# A nanobody against a Streptomyces HEAT repeat-containing protein

Target, a HEAT repeat-containing protein from Streptomyces (possibly one domain of it): MRRAVLDPDARIRYHARATLYARGHTDLAPRVYRDALAPASVPDATAIGALGGLADPGGACDVPRILDFTAHPKARVRAEAWRALSILDPRELGRRADRLAADPSDKVRRHLPGPRAD

Starting nanobody, numbered sequentially rather than by an antibody scheme: QVQLVESGGGLVQAGGSLRLSCAASGLTSSDNIMGWFRQAPGKEREFVAAITYRGLRFYADSVKGRFTISRDNSKNTQYLQMNSLKPEDTAVYYCAAAETPPALTEEYFEYWGQGTQVTVSS

Predicted structure:
């Protein structure tokens, strides 16, 4: 159950969270995501799953940790971090739009809000 | 005013270990990233490892499991422990620092040390 909430596939994560919520564990998933992101070194698949999942139940307190992952070497992890930021703190994403536009990956840059900056 | 000073390079046999240090002065932001790049003769400078102010660590695939980056924020110093060294690790190693960048590539790091030579002999 805990592994399924961290799955890099969003549909698997969604169903796992729904199962937890049906059993009355409404705050367990945010703790699992935060704990998965806390270590000094996080496996790529775990980071993808935890960042992707945290966007739904997370809050402003998660923003500093998400920002660290926007520097990740793997584009898929950076994309998940920027997506989570766009949901949890769009103003902070807006302050960093120039950095997002400079990312070498098209998959990451698509999280840029509105018209593209020059 | 920001200065980065590397130490700990040298000559070592394959399979051996070295520890690099980089002391920073003048870094005023607590939201910075420090790291290491390396450049072998005839090659482009490549990312090795980085560590955020909050301690999140990143590694190039070629060094995962062999190199460990750490930092001591009270001393504004980062360390690179290099174990199981191979001749392919021979390069000039550069300490680098920046405000947290969108990607870990050379163009996003604005402060650089002079470099320290690491030579791994067979």
């Amino acid at each position: 159950m805990r592994r399924a909430v961290l799955d890099p596939d969003a549909r698997i994560r969604y169903h796992a969270r729904a199962t937890l919520y049906a059993r009355g564990h409404t705050d367990l998933a945010p703790r699992v995501y935060r704990d998965a992101l806390a270590p000094a070194s996080v496996p790529d698949a775990t980071a993808i799953g935890a960042l992707g999942g945290l966007a739904d139940p997370g809050g402003a307190c998660d923003v500093p940790r998400i920002l660290d992952f926007t520097a990740h070497p793997k584009a898929r992890v950076r994309a998940e971090a920027w997506r989570a930021l766009s949901i949890l703190d769009p103003r902070e994403l807006g302050r960093r739009a120039d950095r997002l536009a400079a990312d070498p990956s098209d998959k990451v840059r698509r999280h840029l809000p509105g018209p593209r900056a020059d | 005013q920001v200065q980065l000073v590397e130490s700990g390079g040298g000559l070592v046999q394959a399979g051996g270990s070295l520890r690099l240090s980089c002391a920073a002065s003048g870094l005023t932001s607590s939201d910075n990233i420090m790291g290491w790049f390396r450049q072998a003769p005839g090659k482009e400078r490549e990312f090795v490892a980085a560590i955020t102010y909050r301690g999140l660590r990143f590694y190039a695939d070629s060094v995962k499991g062999r190199f460990t980056i750490s930092r001591d924020n009270s001393k504004n110093t980062q360390y690179l422990q290099m174990n199981s060294l191979k001749p392919e690790d021979t390069a000039v190693y550069y300490c680098a620092a920046a405000e947290t960048p969108p990607a870990l590539t050379e163009e996003y790091f604005e402060y650089w040390g002079q470099g320290t030579q690491v030579t791994v002999s067979s």

All structures are computed rather than measured, as is each verdict on whether an edit helps, harms or maintains binding.

## CDR2 and the target surface around Asp68

Q: Trial 1 makes p.Arg54Leu in the binder's CDR2, with the starting design as the reference. What happens?

A: The edit is predicted to weaken binding, so the reference stays. Binder Arg54 lies against Pro64 and Asp68 on a target helix and forms a salt bridge with Asp68. Leucine touches both but cannot pair with the acid. A salt bridge appears between binder Asp31 and target Arg99, as does a hydrogen bond between binder Thr52 and target Asp68, but these apparently do not compensate.

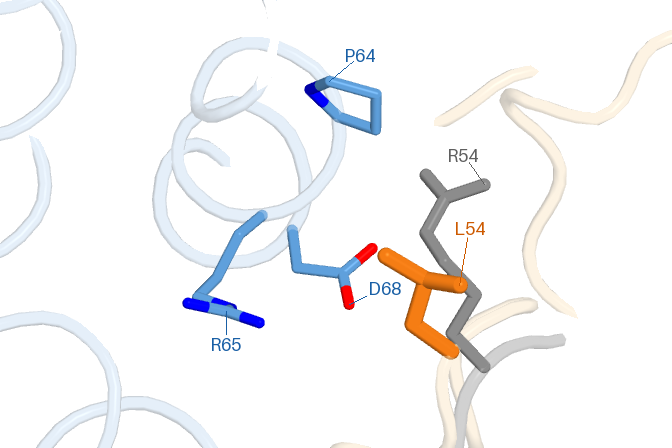
Close-up of p.Arg54Leu, with the old side chain gray, the new one orange, and target Pro64, Arg65 and Asp68 blue. These views use one predicted model apiece and draw its polar contacts as dashes; the text counts only contacts that most of the models share.

Q: How does p.Arg54Ala fare in trial 2?

A: Predicted binding is much weaker, and the edit is dropped. The variant cannot be placed reliably on the target, so its contacts are unknown. Alanine probably lacks both the reach to cover target Pro64 and the charge to attract Asp68.

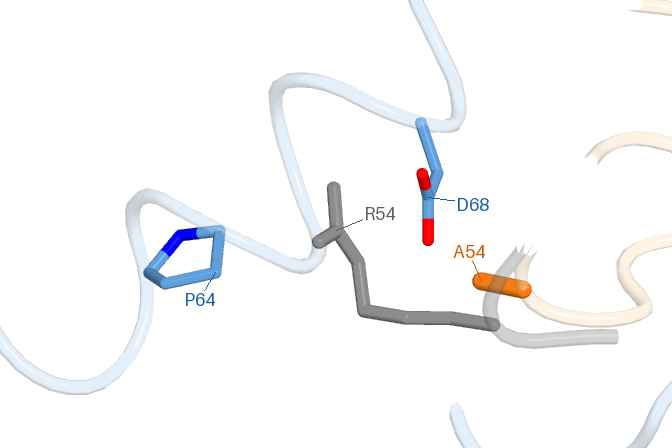
The p.Arg54Ala edit with target Pro64 and Asp68.

Q: Trial 3 makes p.Phe58Tyr, also in CDR2. What does an added hydroxyl do?

A: It is computed to be unfavorable, and phenylalanine stays. Either ring rests against target Ala71, His72 and Pro73, where the helix gives way to a loop. Tyrosine also donates a hydrogen bond to the backbone of target Asp68, so the contacts do not explain the loss. One possibility is that taking the hydroxyl out of water costs more than the bond returns.

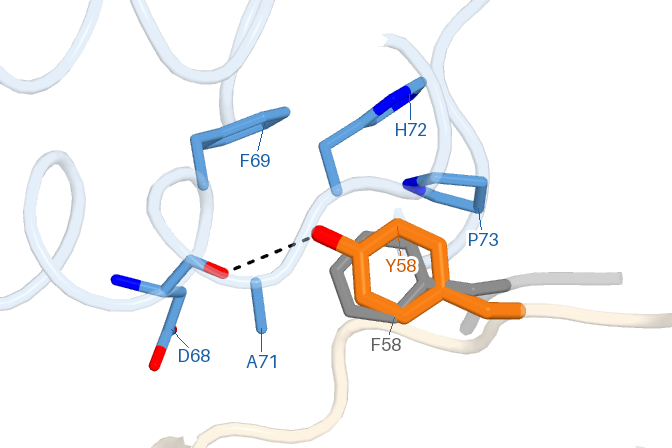
The p.Phe58Tyr edit with target Asp68, Ala71, His72 and Pro73.

Q: What follows when trial 4 exchanges one positive residue for another, with p.Arg54Lys?

A: Predicted binding is weaker, leaving the reference unchanged. Lysine still touches target Asp68 but loses the salt bridge and the contact with Pro64. The backbone hydrogen bond from binder Thr100 to target Arg99 also disappears. Positive charge alone seems insufficient, perhaps because arginine's longer side chain and flat guanidinium group meet the carboxylate more easily.

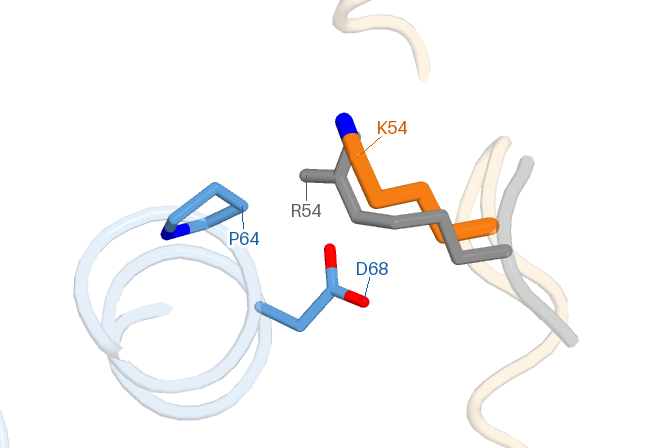
The p.Arg54Lys edit with target Pro64 and Asp68.

Q: Trial 5 puts a beta-branched residue at the same position, with p.Arg54Ile. What is the result?

A: The edit is predicted to weaken binding greatly and is discarded. No dependable model of the complex emerges. Like leucine, isoleucine cannot reproduce arginine's salt bridge to target Asp68. Its larger penalty suggests that branching next to the backbone also suits this site poorly.

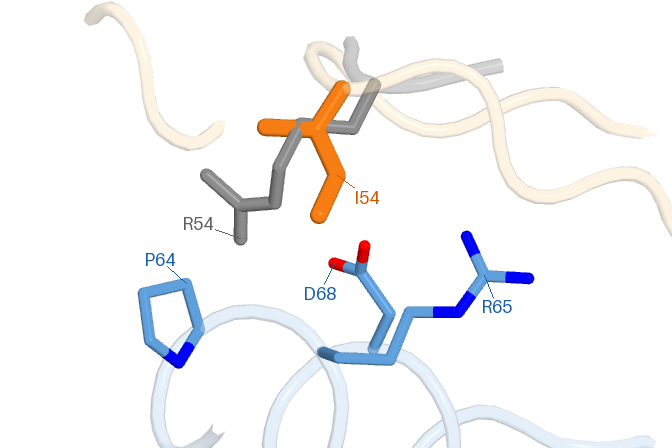
The p.Arg54Ile edit with target Pro64, Arg65 and Asp68.

## CDR3 and its CDR2 neighbors

Q: Trial 6 makes p.Pro101Ile in CDR3. How does it compare with the reference?

A: Predicted binding is stronger, and this design becomes the reference. Proline only grazes target Ala71 and Arg99, whereas isoleucine sits against target Asp68 and makes a backbone hydrogen bond to target Arg96. Binder Thr52 also gains a hydrogen bond to Asp68. Removing proline's ring may let the backbone adjust while a larger nonpolar side chain reaches the helix.

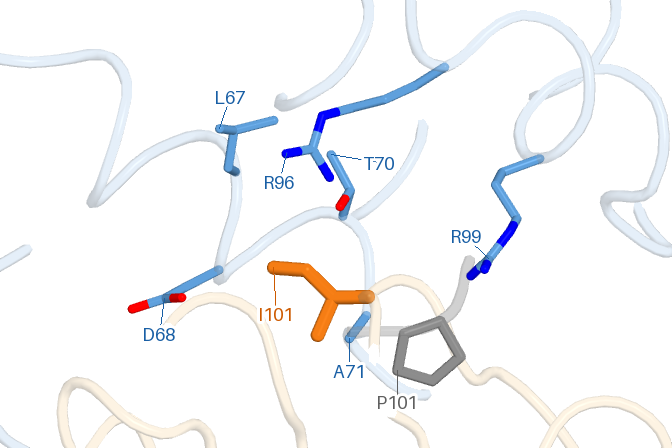
The p.Pro101Ile edit with target Asp68, Ala71, Arg96 and Arg99.

Q: Trial 7 combines p.Thr52Asn in CDR2 with p.Leu104Ile and p.Tyr108Val in CDR3. What is their joint effect?

A: The combination is computed to be strongly unfavorable, and none of it is kept. Binder Asn52 retains the hydrogen bond to target Asp68 but loses threonine's close fit against it. Binder Ile104 still meets target Ala71 but no longer Asp103. Binder Val108 gives up tyrosine's contact with target Ala102, including a hydrogen bond to its backbone. These losses plausibly outweigh a new contact between binder Ala103 and target Arg78, though no single edit can be blamed.

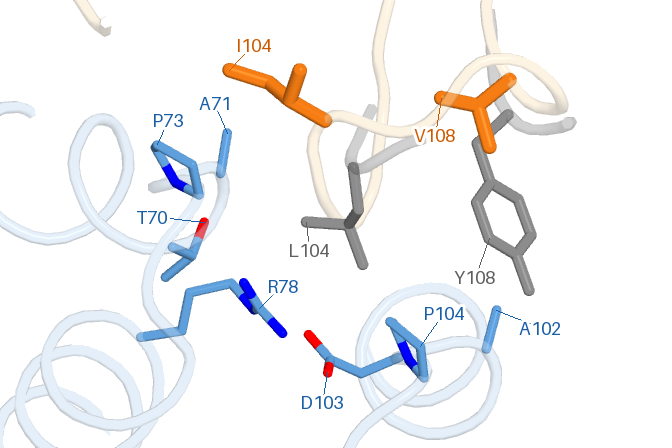
The p.Leu104Ile and p.Tyr108Val edits with target Ala71, Arg78, Ala102 and Asp103.

Q: What comes of trial 8, which joins p.Arg54Asp and p.Leu56Met in CDR2 with p.Ile101Val in CDR3?

A: Predicted binding is far weaker, so the reference stands. All three replaced residues touch target Asp68 in the reference, and the variant has no trustworthy placement to compare. Putting an acid where arginine pairs with Asp68 could cause repulsion, but the effects of the edits cannot be separated.

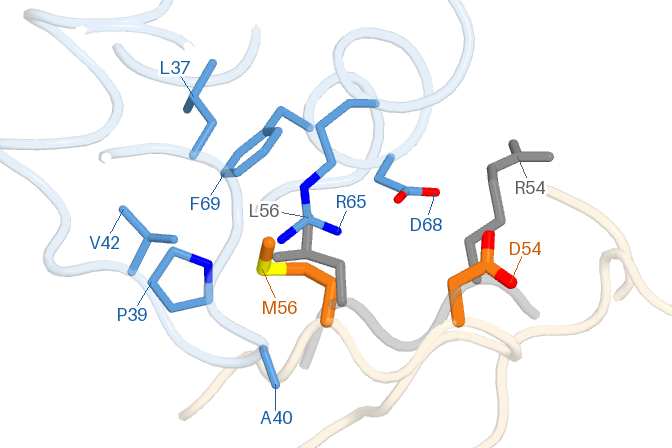
The p.Leu56Met and p.Arg54Asp edits with target Arg65, Asp68 and Phe69.

Q: Trial 9 enlarges a CDR3 side chain with p.Ala103Leu. What changes?

A: The edit is predicted to strengthen binding and joins p.Pro101Ile in the reference. Alanine merely brushes target Ala71, while leucine reaches target Arg78, Asp103 and Pro104. Even charged residues offer nonpolar carbon atoms, and leucine probably benefits from covering these along with the proline ring.

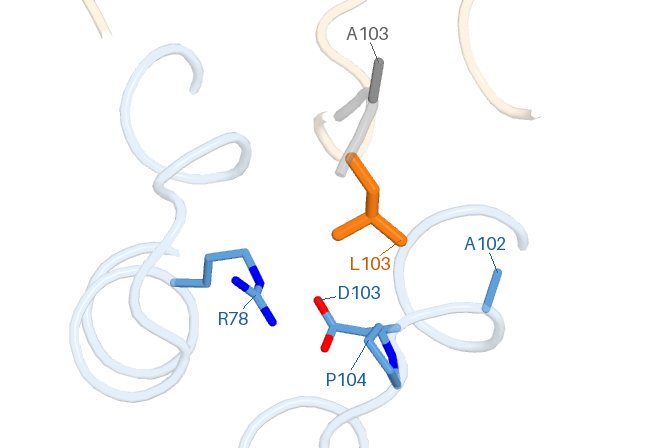
The p.Ala103Leu edit with target Arg78, Ala102, Asp103 and Pro104.

## The surfaces facing binder positions 56 and 100

Q: Trial 10 introduces an aromatic ring into CDR2 with p.Leu56Tyr. How does it fare?

A: It is computed to be unfavorable, and leucine remains. Binder Leu56 nestles against target Arg65, Asp68 and Phe69. Tyrosine keeps Asp68 and Phe69, loses Arg65, and extends to the target loop at Ala40, Ser41 and Val42, hydrogen bonding to the Val42 backbone. The wider footprint may come at the cost of a good fit against the helix.

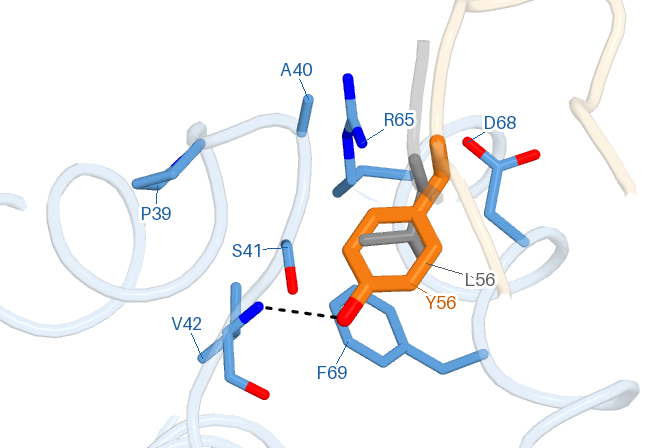
The p.Leu56Tyr edit with target Ala40, Ser41, Val42, Arg65, Asp68 and Phe69.

Q: What does a negative charge in CDR3 do when trial 11 makes p.Thr100Glu?

A: Predicted binding is about the same, and the reference keeps threonine. Binder Thr100 has only glancing contact with target Arg96 and Arg99, and glutamate just skims Arg96. Opposite charges are nearby, but no steady salt bridge forms.

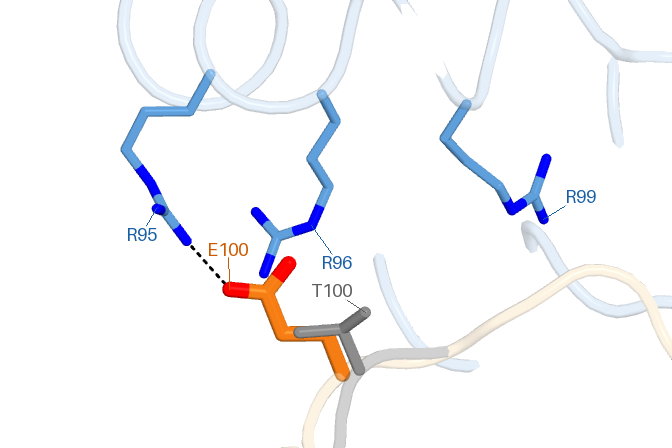
The p.Thr100Glu edit with target Arg95, Arg96 and Arg99.

Q: Trial 12 makes p.Leu56Phe, giving CDR2 a ring without the hydroxyl. What is the outcome?

A: The edit is predicted to weaken binding sharply and is not kept. Like tyrosine, phenylalanine holds target Asp68 and Phe69 while trading Arg65 for Ala40, Ser41 and Val42. Both results suggest that leucine's shape fits better than a ring. Tyrosine's hydrogen bond, absent here, may soften its penalty.

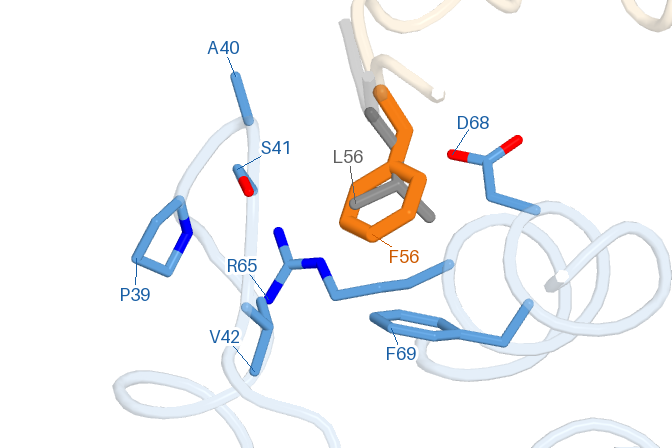
The p.Leu56Phe edit with target Ala40, Ser41, Val42, Arg65, Asp68 and Phe69.

## Across the binder's three loops

Q: Trial 13 combines p.Ile33Met in CDR1, p.Arg57Thr in CDR2 and p.Tyr108Phe in CDR3. What happens?

A: The set is computed to be favorable, and all three edits enter the reference. Binder Met33 lightly touches target Ala71, whereas isoleucine has no lasting contact. Binder Thr57 preserves the backbone-to-backbone hydrogen bond with target Ala40 and replaces arginine's packing there with a further hydrogen bond to that backbone. Binder Phe108 rests on target Ala102, as tyrosine does.

Meanwhile, binder Leu103 loses target Pro104, and binder Leu104 loses target Ala71. The added bond to the target loop is a plausible source of the gain, but no variant isolates it.

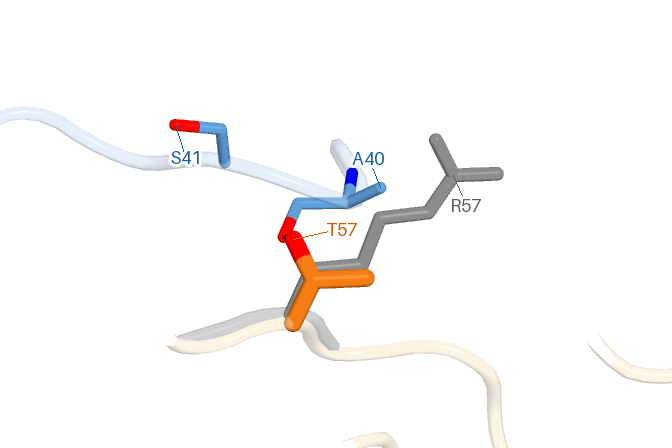
The p.Arg57Thr edit with target Ala40 and Ser41.

Q: Trial 14 moves a branch point in CDR3 with p.Ile101Leu. What is the effect?

A: Predicted binding is essentially unchanged, so isoleucine stays. Both residues contact target Asp68 and make a backbone hydrogen bond to target Arg99, the partner in the current reference. Leucine touches target Leu67 in place of Ala71, apparently an even exchange.

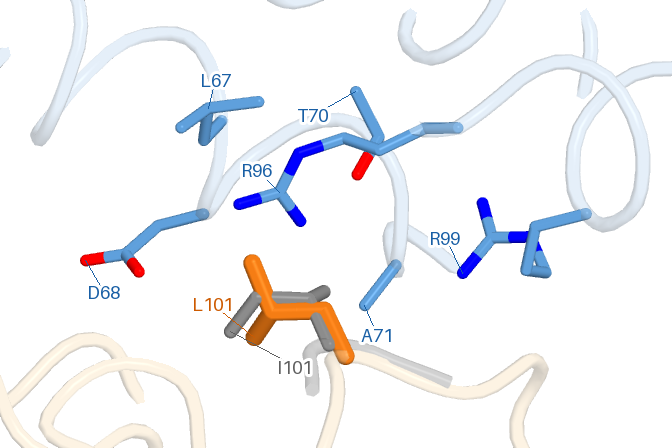
The p.Ile101Leu edit with target Leu67, Asp68, Ala71 and Arg99.

Q: How does adding a side chain to CDR2 with p.Gly55Thr turn out in trial 15?

A: The edit is computed to be roughly neutral and is not carried forward. Glycine and threonine alike make only faint contact with target Ala40 and Arg65. The added atoms seem to find little to engage.

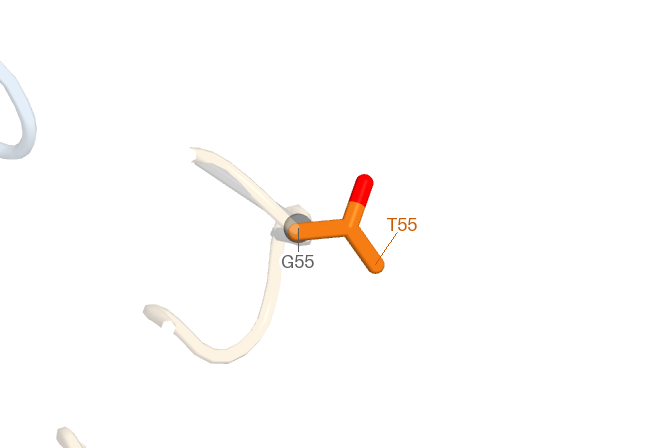
The p.Gly55Thr edit, with no target residue close enough to be drawn.

Q: Trial 16 applies p.Thr100Glu to the current reference. What does it do in this setting?

A: Predicted binding again holds about level, and the reference is retained. Threonine only grazes target Arg96, whereas glutamate now forms a salt bridge with it. Binder Leu104 also regains contact with target Ala71. These additions bring no clear benefit, perhaps because the charged groups are about as well satisfied by water.

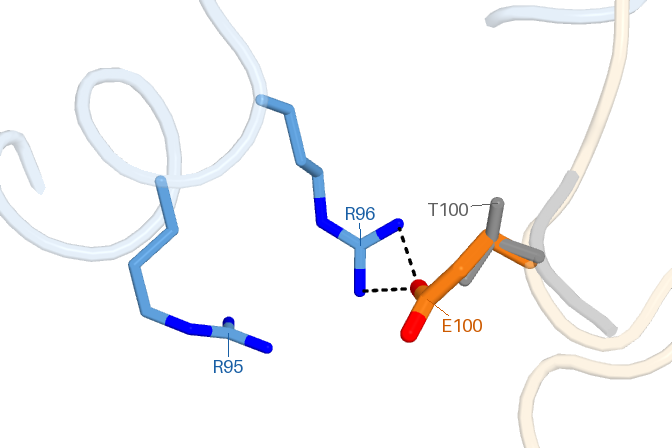
The p.Thr100Glu edit with target Arg95 and Arg96.

Q: Trial 17 makes p.Arg54Glu, p.Leu56Gln and p.Phe58Leu together in CDR2. What results?

A: The edits are predicted to weaken binding greatly, and all are discarded. How the variant would sit on the target is uncertain. Judging from the reference, glutamate would face the like charge of target Asp68, glutamine would bring a polar group toward target Phe69, and leucine would remove the ring lying against target Ala71, His72 and Pro73. Any of these could contribute.

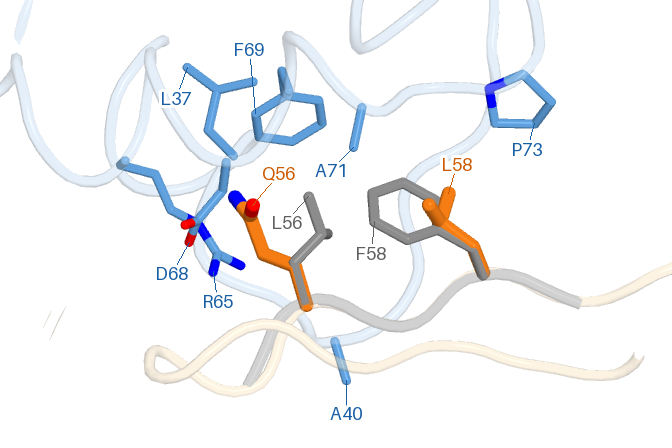
The p.Leu56Gln and p.Phe58Leu edits, with the variant laid onto the earlier design's pose, beside target Arg65, Asp68, Phe69, Ala71 and Pro73.

## The whole interface

The best design overall comes from trial 13 and carries p.Ile33Met, p.Arg57Thr, p.Pro101Ile, p.Ala103Leu and p.Tyr108Phe. Its predicted binding is much stronger than that of the starting nanobody, and its interface is modelled with confidence.

Final sequence: QVQLVESGGGLVQAGGSLRLSCAASGLTSSDNMMGWFRQAPGKEREFVAAITYRGLTFYADSVKGRFTISRDNSKNTQYLQMNSLKPEDTAVYYCAAAETIPLLTEEFFEYWGQGTQVTVSS

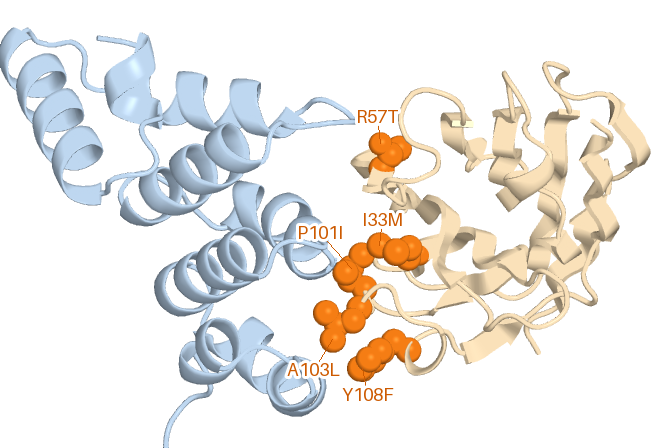
The whole final complex, with the target pale blue, the binder pale orange, and side chains that differ from the start as orange spheres.

The predictions favor a binder centered on the target helix around Asp68, a residue contacted by binder Thr52, Arg54, Leu56 and Ile101. In CDR2 they favor arginine at 54 for its salt bridge and its reach to target Pro64, leucine at 56 against target Arg65 and Phe69, and phenylalanine at 58 over target Ala71, His72 and Pro73. Binder Thr52 and Thr57 supply hydrogen bonds to target Asp68 and Ala40 respectively, although neither position is tested alone.

In CDR3 the predictions favor sizeable aliphatic side chains: isoleucine or leucine at 101, and leucine at 103 against target Arg78, Arg99 and Asp103. An aromatic residue at binder position 108 maintains contact with target Ala102, though the evidence for it comes only from combined edits.

They argue against replacing binder Arg54, even with lysine, placing an aromatic ring at 56, or adding a hydroxyl to the ring at 58. Threonine at 55 and glutamate at 100 are tolerated without clear gain. Overall, the predictions favor preserving the CDR2 fit around target Asp68 while extending nonpolar contact from CDR3.